The target is the trafficking protein particle complex subunit from Giardia intestinalis.

Target sequence: MVGFNAEFFAVTYGAIVTSLLEELHDPGMVTKELDRMGFNIGQRCVDEYLANSSSICTKFHHTATGVLGGLKMFLGCASGTITGCEPECSAYTIFVENNPLEKYVKLPAQLDRLVYSQIVCGAIRGALSLIGYNVTVELIPAHNAMVHPLHLRVELQNEITESFAC

Starting minibinder: NRSMEFTSEYLKDAEDDAEDEDDKKYVYRVTLTNTDGDKVITYVWIVEDTKKQRFFLDFFDAAFEEFNDVMEELRNQ

This is the structural model for those sequences.
Amino acid sequence: MVGFNAEFFAVTYGAIVTSLLEELHDPGMVTKELDRMGFNIGQRCVDEYLANSSSICTKFHHTATGVLGGLKMFLGCASGTITGCEPECSAYTIFVENNPLEKYVKLPAQLDRLVYSQIVCGAIRGALSLIGYNVTVELIPAHNAMVHPLHLRVELQNEITESFAC
Amino acid sequence: NRSMEFTSEYLKDAEDDAEDEDDKKYVYRVTLTNTDGDKVITYVWIVEDTKKQRFFLDFFDAAFEEFNDVMEELRNQ
């Protein structure tokens, strides 16, 4: 069993989002800050993950299993699926049910520009950047039949091969 | 002046007899202190059936650190 207290997720992440909304007053700017925060968090988390693992990604499509594993490990998501992850792919899609960040969240209509789970997209982008892949990560809008999904698309823009110790 | 402090404290292994380390449960005390000007609210949870690796809690440690950095930046504008 993962998601070891939905109330904990709702209170803790909700406090972050609420505070940013009160300071910035603009849901779009809050989304951008969540993405930027996510990027830094993702770089920190994958560094810790790699310190406890000997796995090596040599091709972009190998990252899909790692991304799903990271979502399970760092967010407590129970299960998920990967689609579009064939050898030589430049993009894949991950679907995870029961997103703990959104489990008790119901956003009013005036906040429809707020992408509440954008921090996860940032984290995936930051993590993959650290291991050599510059990507975009987009949340795909949920349909009414879904319950708190993380449905996201990871698309490779380029590999980072010459950056540097400097 | 708004800040949040998140801490977690390992208390004990849960009283289940999981044989596989991946299934072993841990008990933590998790504390979130939310400060907004002169208002301070502290939440405390005792969490059972937690993941046995620290990665989940480390995600929130990092999140609150980044949040406090962002709020510091906004306050200095």

All structures and effects on binding here are computed predictions, not measurements.

The short version for F56W+F60L: likely much better binding than the start. The starting binder has no reliably modelled position on the target, so there are no old contacts to compare. In the binder's helix, W56 now rests against target N5, F8 and F9, and L60 against target F8 and F9. Covering these aromatic rings plausibly anchors the helix, though neither mutation can be credited alone. This variant becomes the baseline.

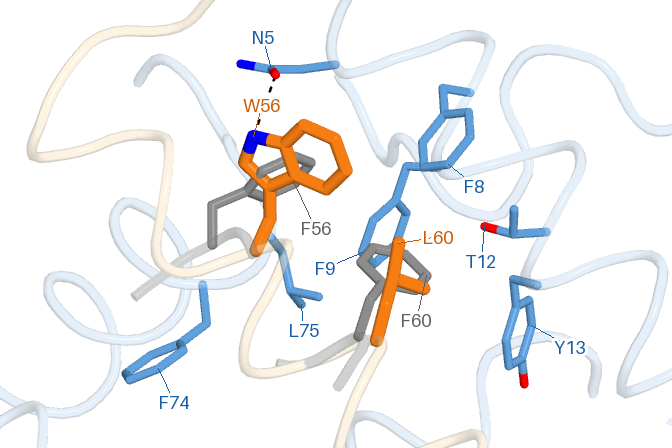
F56W+F60L near target N5, F8 and F9, with old side chains gray, new ones orange and target residues blue. Here and below, any dashes link polar atoms that lie close in one sampled model; the text follows the consensus of the predictions, so the two can differ.

The binding outlook for D49L+W56V is likely strongly positive. On the binder's third strand, D49 has no lasting contact, whereas L49 meets target F4. V56 gives up the tryptophan's contacts with target N5 and F8, keeps F9, and adds F4, F74 and L75. Aliphatic side chains seem to suit this hydrophobic patch. Both mutations are carried forward.

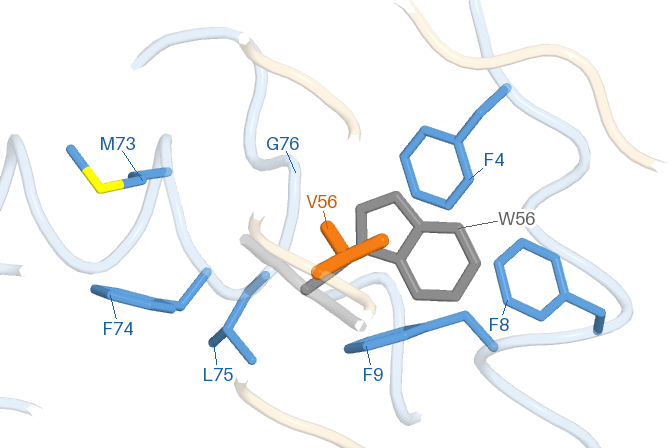
W56V among target F4, F9, F74 and L75.

The binder bearing R2H+F67V is predicted to stick to the target far worse than the baseline. On the first strand, H2 still touches target S19 but loses arginine's hydrogen bond to it and the salt bridges to target E22 and E23. In the helix, V67 keeps target I16 and L20 and trades S19 for M37. Binder L49 and V56 also lose target F4, so the smaller side chain at 67 may change how the binder sits. The baseline stays.

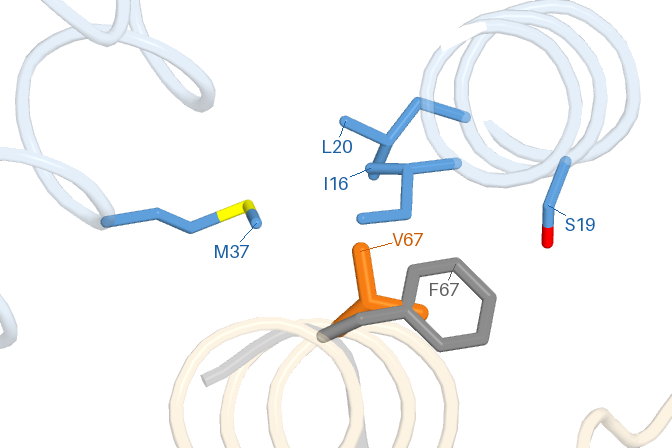
F67V beside target I16, S19, L20 and M37.

Once K25L+F64Q is introduced, the modelled binder is neither appreciably tighter nor weaker. Loop position 25 makes no consistent contact either way. In the helix, F64 lies against target T12 and I16, while Q64 only grazes I16, suggesting that this ring is dispensable. Neither mutation is kept.

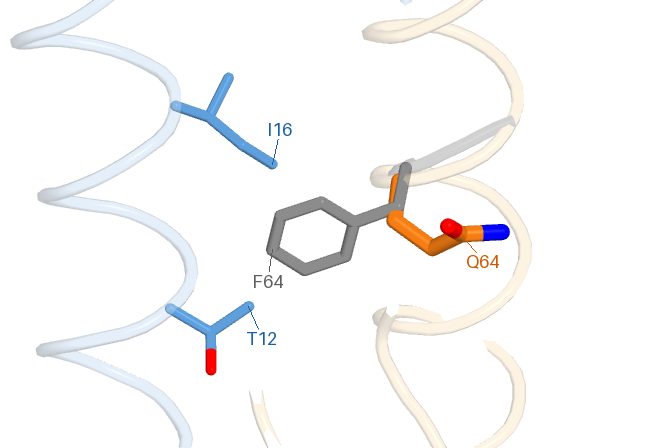
F64Q beside target T12 and I16.

V47K+F55Y is predicted to weaken binding greatly. On the third strand, V47 touches target F8, but K47 finds no regular partner. In the helix, Y55 keeps phenylalanine's contacts with target E48, M73 and F74, and its contact with N52 becomes a hydrogen bond. A charge beside the aromatic patch is a plausible cost, although the added hydroxyl cannot be cleared of blame. The variant is dropped.

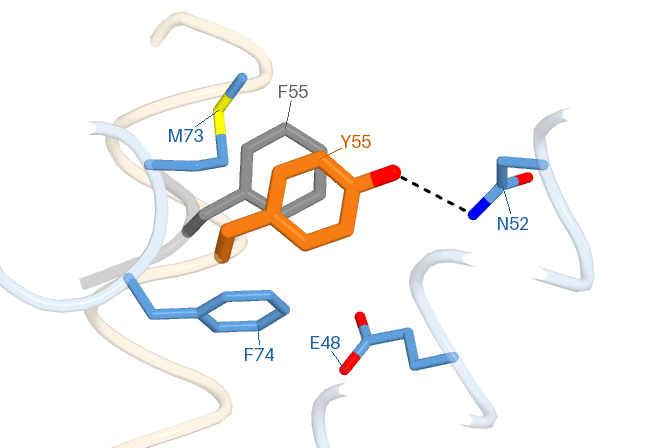
F55Y with target E48, N52, M73 and F74.

For this binder, R2Q+K25G is expected to be roughly binding-neutral. Q2 retains the hydrogen bond to target S19 but loses the salt bridges to target E22 and E23, which therefore seem to add little. Loop position 25 remains out of contact. The baseline is unchanged.

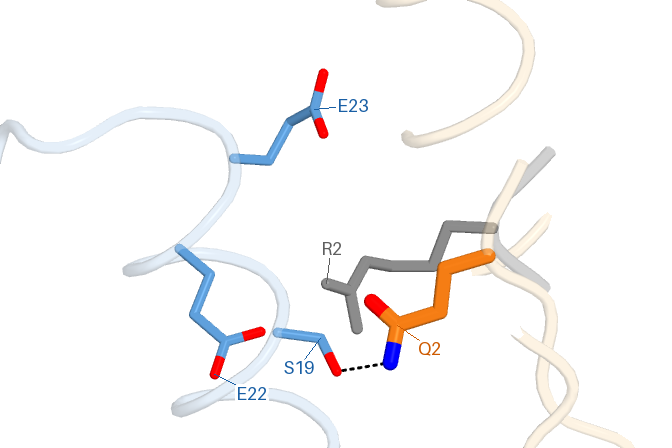
R2Q near target S19, E22 and E23.

The short version for E48A+E65Y: likely no real change. On the binder's third strand, position 48 goes from no lasting contact to brushing target G3. In the helix, E65 forms a salt bridge with target R44, which Y65 hardly reaches. Such ion pairs compete with water and may bring little net gain. Neither mutation is adopted.

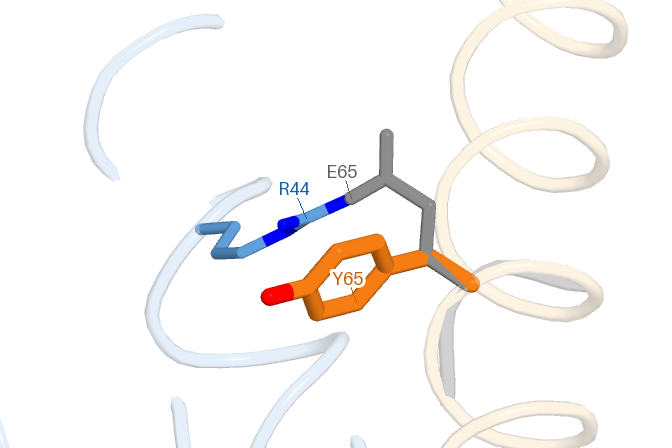
E65Y beside target R44.

The binding outlook for M4L+I41T is likely neutral. On the first strand, L4 covers target A15 and I16 as methionine does, consistent with one hydrophobic side chain standing in for another. Binder position 41, on the third strand, does not engage the target in either form. The baseline holds.

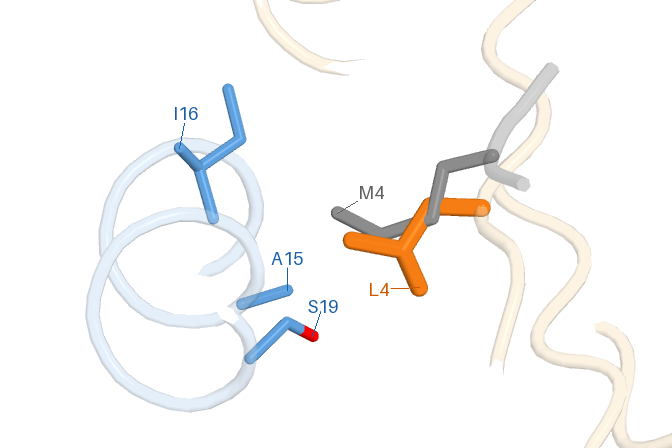
M4L near target A15, I16 and S19.

The binder bearing D36K+A62M is predicted to stick better than the baseline. On the second strand, D36 has no stable partner, while K36 forms a salt bridge with target E23. In the helix, A62 reaches only target I41, and M62 extends to R44 and C45 as well. Fuller packing, removal of a negative charge near an acidic patch, or both could explain the gain. This variant is the new baseline.

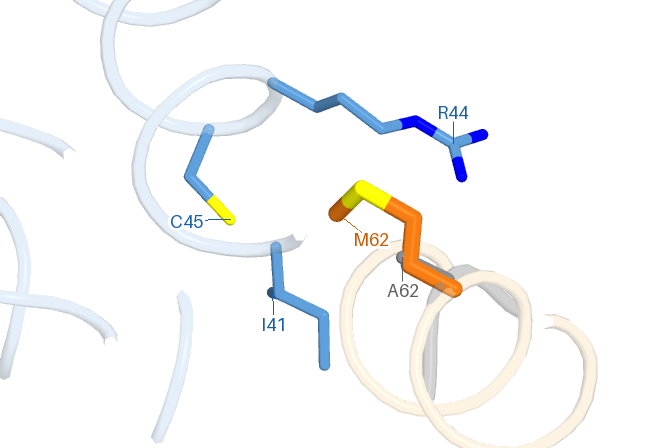
A62M with target I41, R44 and C45.

Once K36R+E66L is introduced, predicted binding becomes weaker. The salt bridge from binder position 36 moves from target E23 to E22. In the helix, L66 still lies against target M37, N40 and I41, but cannot make glutamate's hydrogen bond to N40. That missing bond may be the cost, though the pair does not isolate it. Both mutations are discarded.

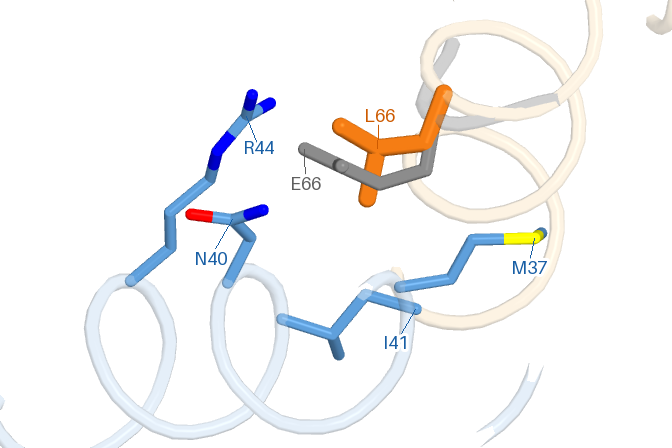
E66L beside target M37, N40, I41 and R44.

K36N+E73Q is predicted to leave binding about unchanged. N36 only brushes target E23, and Q73 in the helix gives up the salt bridge to target R36. Neither ion pair appears essential, which suggests that the gain from D36K+A62M owes more to M62 or to removing the aspartate. The baseline keeps K36 and E73.

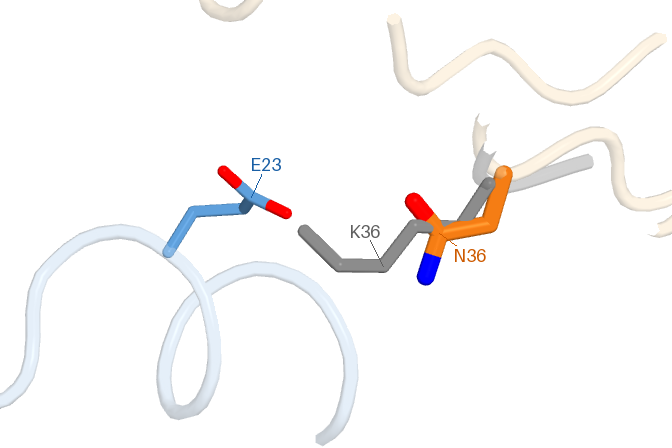
K36N beside target E23.

For this binder, R2F+F59Y is expected to hinder binding. F2 touches target S19 but forms no salt bridges. In the helix, F59 sits among target F9, I41, F74, L75 and I119, whereas Y59 keeps only F74 of these and shifts to C45 and M73. The hydroxyl may be poorly tolerated in that nonpolar pocket, though F2 could contribute too. The baseline stays.

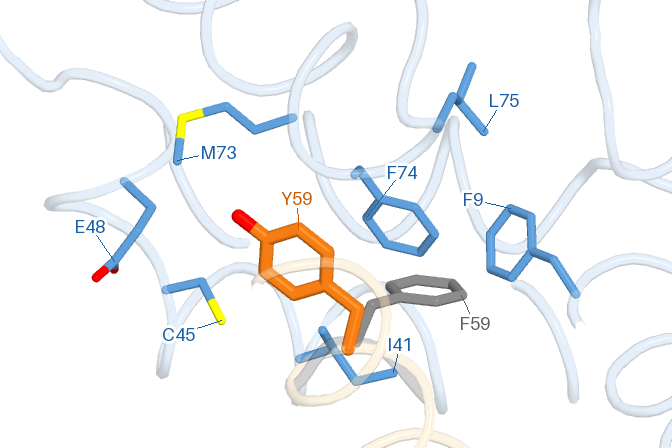
F59Y among target F9, I41, C45, M73, F74 and L75.

The short version for V47R+F55I: likely much worse binding. In the baseline, V47 meets target F8 and F55 meets target E48, M73 and F74. The variant cannot be placed on the target with confidence, so its contacts offer no explanation. Like V47K+F55Y, it puts a positive charge at 47 while altering F55, leaving the two effects entangled. It is set aside.

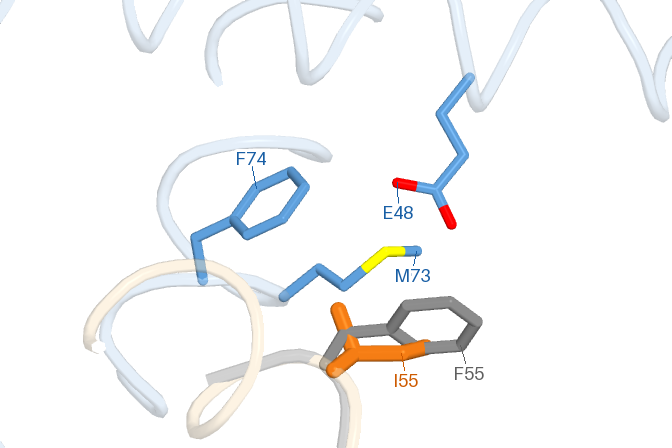
F55I with target E48, M73 and F74.

The binding outlook for A63G+V70Y is likely strongly negative. Both positions are in the helix. G63, like alanine, only skims target I16, M37 and I41, but glycine tends to destabilize helices. V70 contacts target E33 and M37, while the bulkier Y70 leaves M37 and adds L20 and L24. A looser helix or an ill-fitting ring could be responsible. Neither mutation is kept.

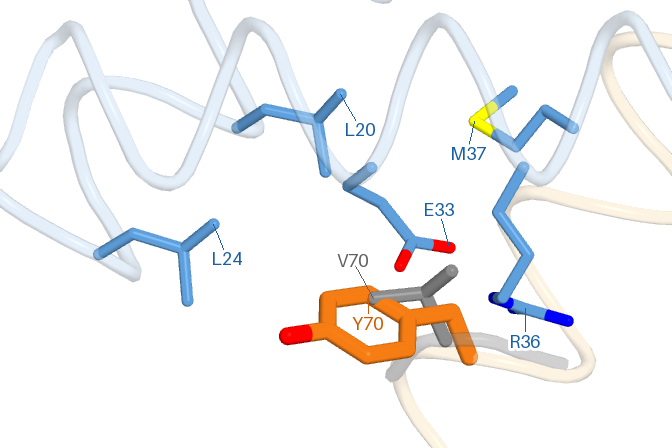
V70Y near target L20, L24, E33 and M37.

The binder bearing E65F+E66I is predicted to stick less well than the baseline. F65 loses the salt bridge to target R44. I66 preserves the contacts with target M37, N40 and I41 but lacks the hydrogen bond to N40. Since an aromatic residue at 65 is tolerated in E48A+E65Y, position 66 is the likelier cause. The variant is dropped.

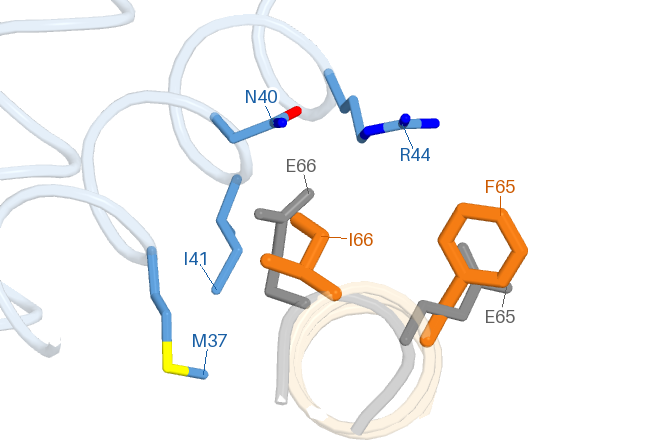
E65F+E66I beside target M37, N40, I41 and R44.

Once A63V+E66W is introduced, the modelled binder becomes far weaker. V63 presses against target I16 and I41, which alanine only skims. W66 keeps target M37 and N40, trades I41 for R36, and loses the hydrogen bond. Binder V56 and F59 both lose target L75, so the added bulk may displace the helix. The baseline is unchanged.

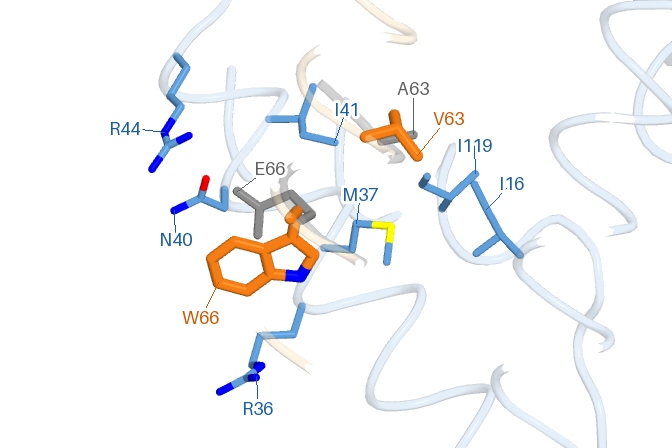
A63V+E66W among target I16, R36, M37, N40 and I41.

N34L+A63F is predicted to weaken binding sharply. On the second strand, L34 loses asparagine's faint contact with target S19. F63 reaches much further than alanine, meeting target F9, Y13, I16, I41 and I119. Meanwhile, binder L32, K36 and W45 lose target T12, E23 and V11, respectively. The ring may gain its contacts by wedging the rest of the interface out of position. Neither mutation is adopted.

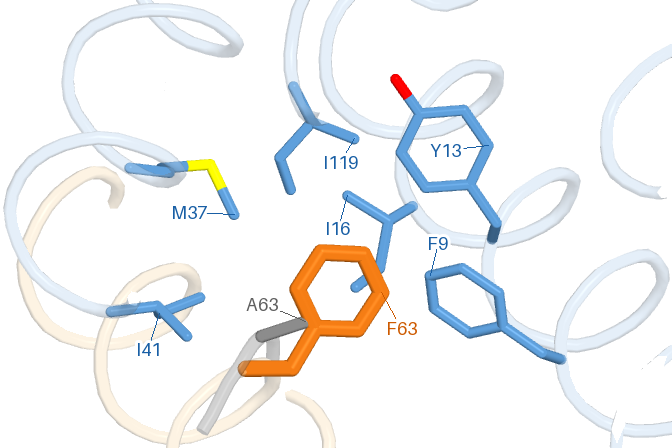
A63F among target F9, Y13, I16, I41 and I119.

For this binder, M4I+F64V is expected to be about binding-neutral. I4 keeps methionine's contacts with target A15 and I16, while V64 only grazes target T12 and I16, where the ring rests in the baseline. This fits the tolerance already seen at both positions. The baseline holds.

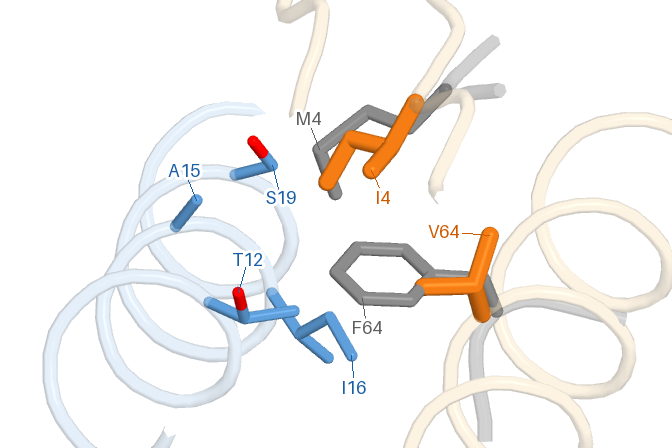
M4I+F64V near target T12, A15, I16 and S19.

The best design overall is the baseline set by D36K+A62M. It carries D36K+D49L+F56V+F60L+A62M relative to the start and is predicted to bind far better, with a confidently modelled interface.

Final sequence: NRSMEFTSEYLKDAEDDAEDEDDKKYVYRVTLTNTKGDKVITYVWIVELTKKQRFVLDFLDMAFEEFNDVMEELRNQ

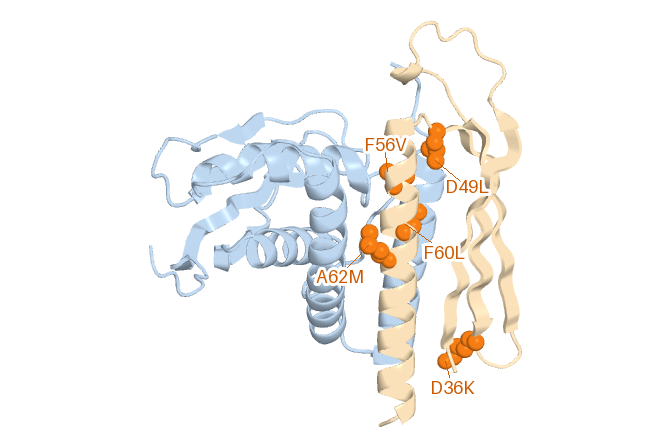
The final complex, with the target pale blue, the binder pale orange and side chains that differ from the start as orange spheres.

The predictions favor a binder that covers the target's hydrophobic patch around F4, F8, F9, F74 and L75 with nonpolar side chains. On the binder, these are aliphatic V47, L49, V56 and L60, alongside aromatic W45, F55 and F59. Further along the helix, they favor a long hydrophobic residue at 62, alanine at 63, a glutamate at 66 that can hydrogen-bond to target N40, phenylalanine at 67 and a compact valine at 70. Because the mutations come in pairs, each of these preferences is an inference.

Binder position 4 accepts other aliphatic residues, 64 tolerates smaller ones, and the salt bridges from 2, 36, 65 and 73 appear dispensable. The predictions disfavor variants that put a positive charge at 47, replace the phenylalanines at 55, 59 or 67, make 66 hydrophobic, put a bulky ring at 70, or either shrink or enlarge the alanine at 63.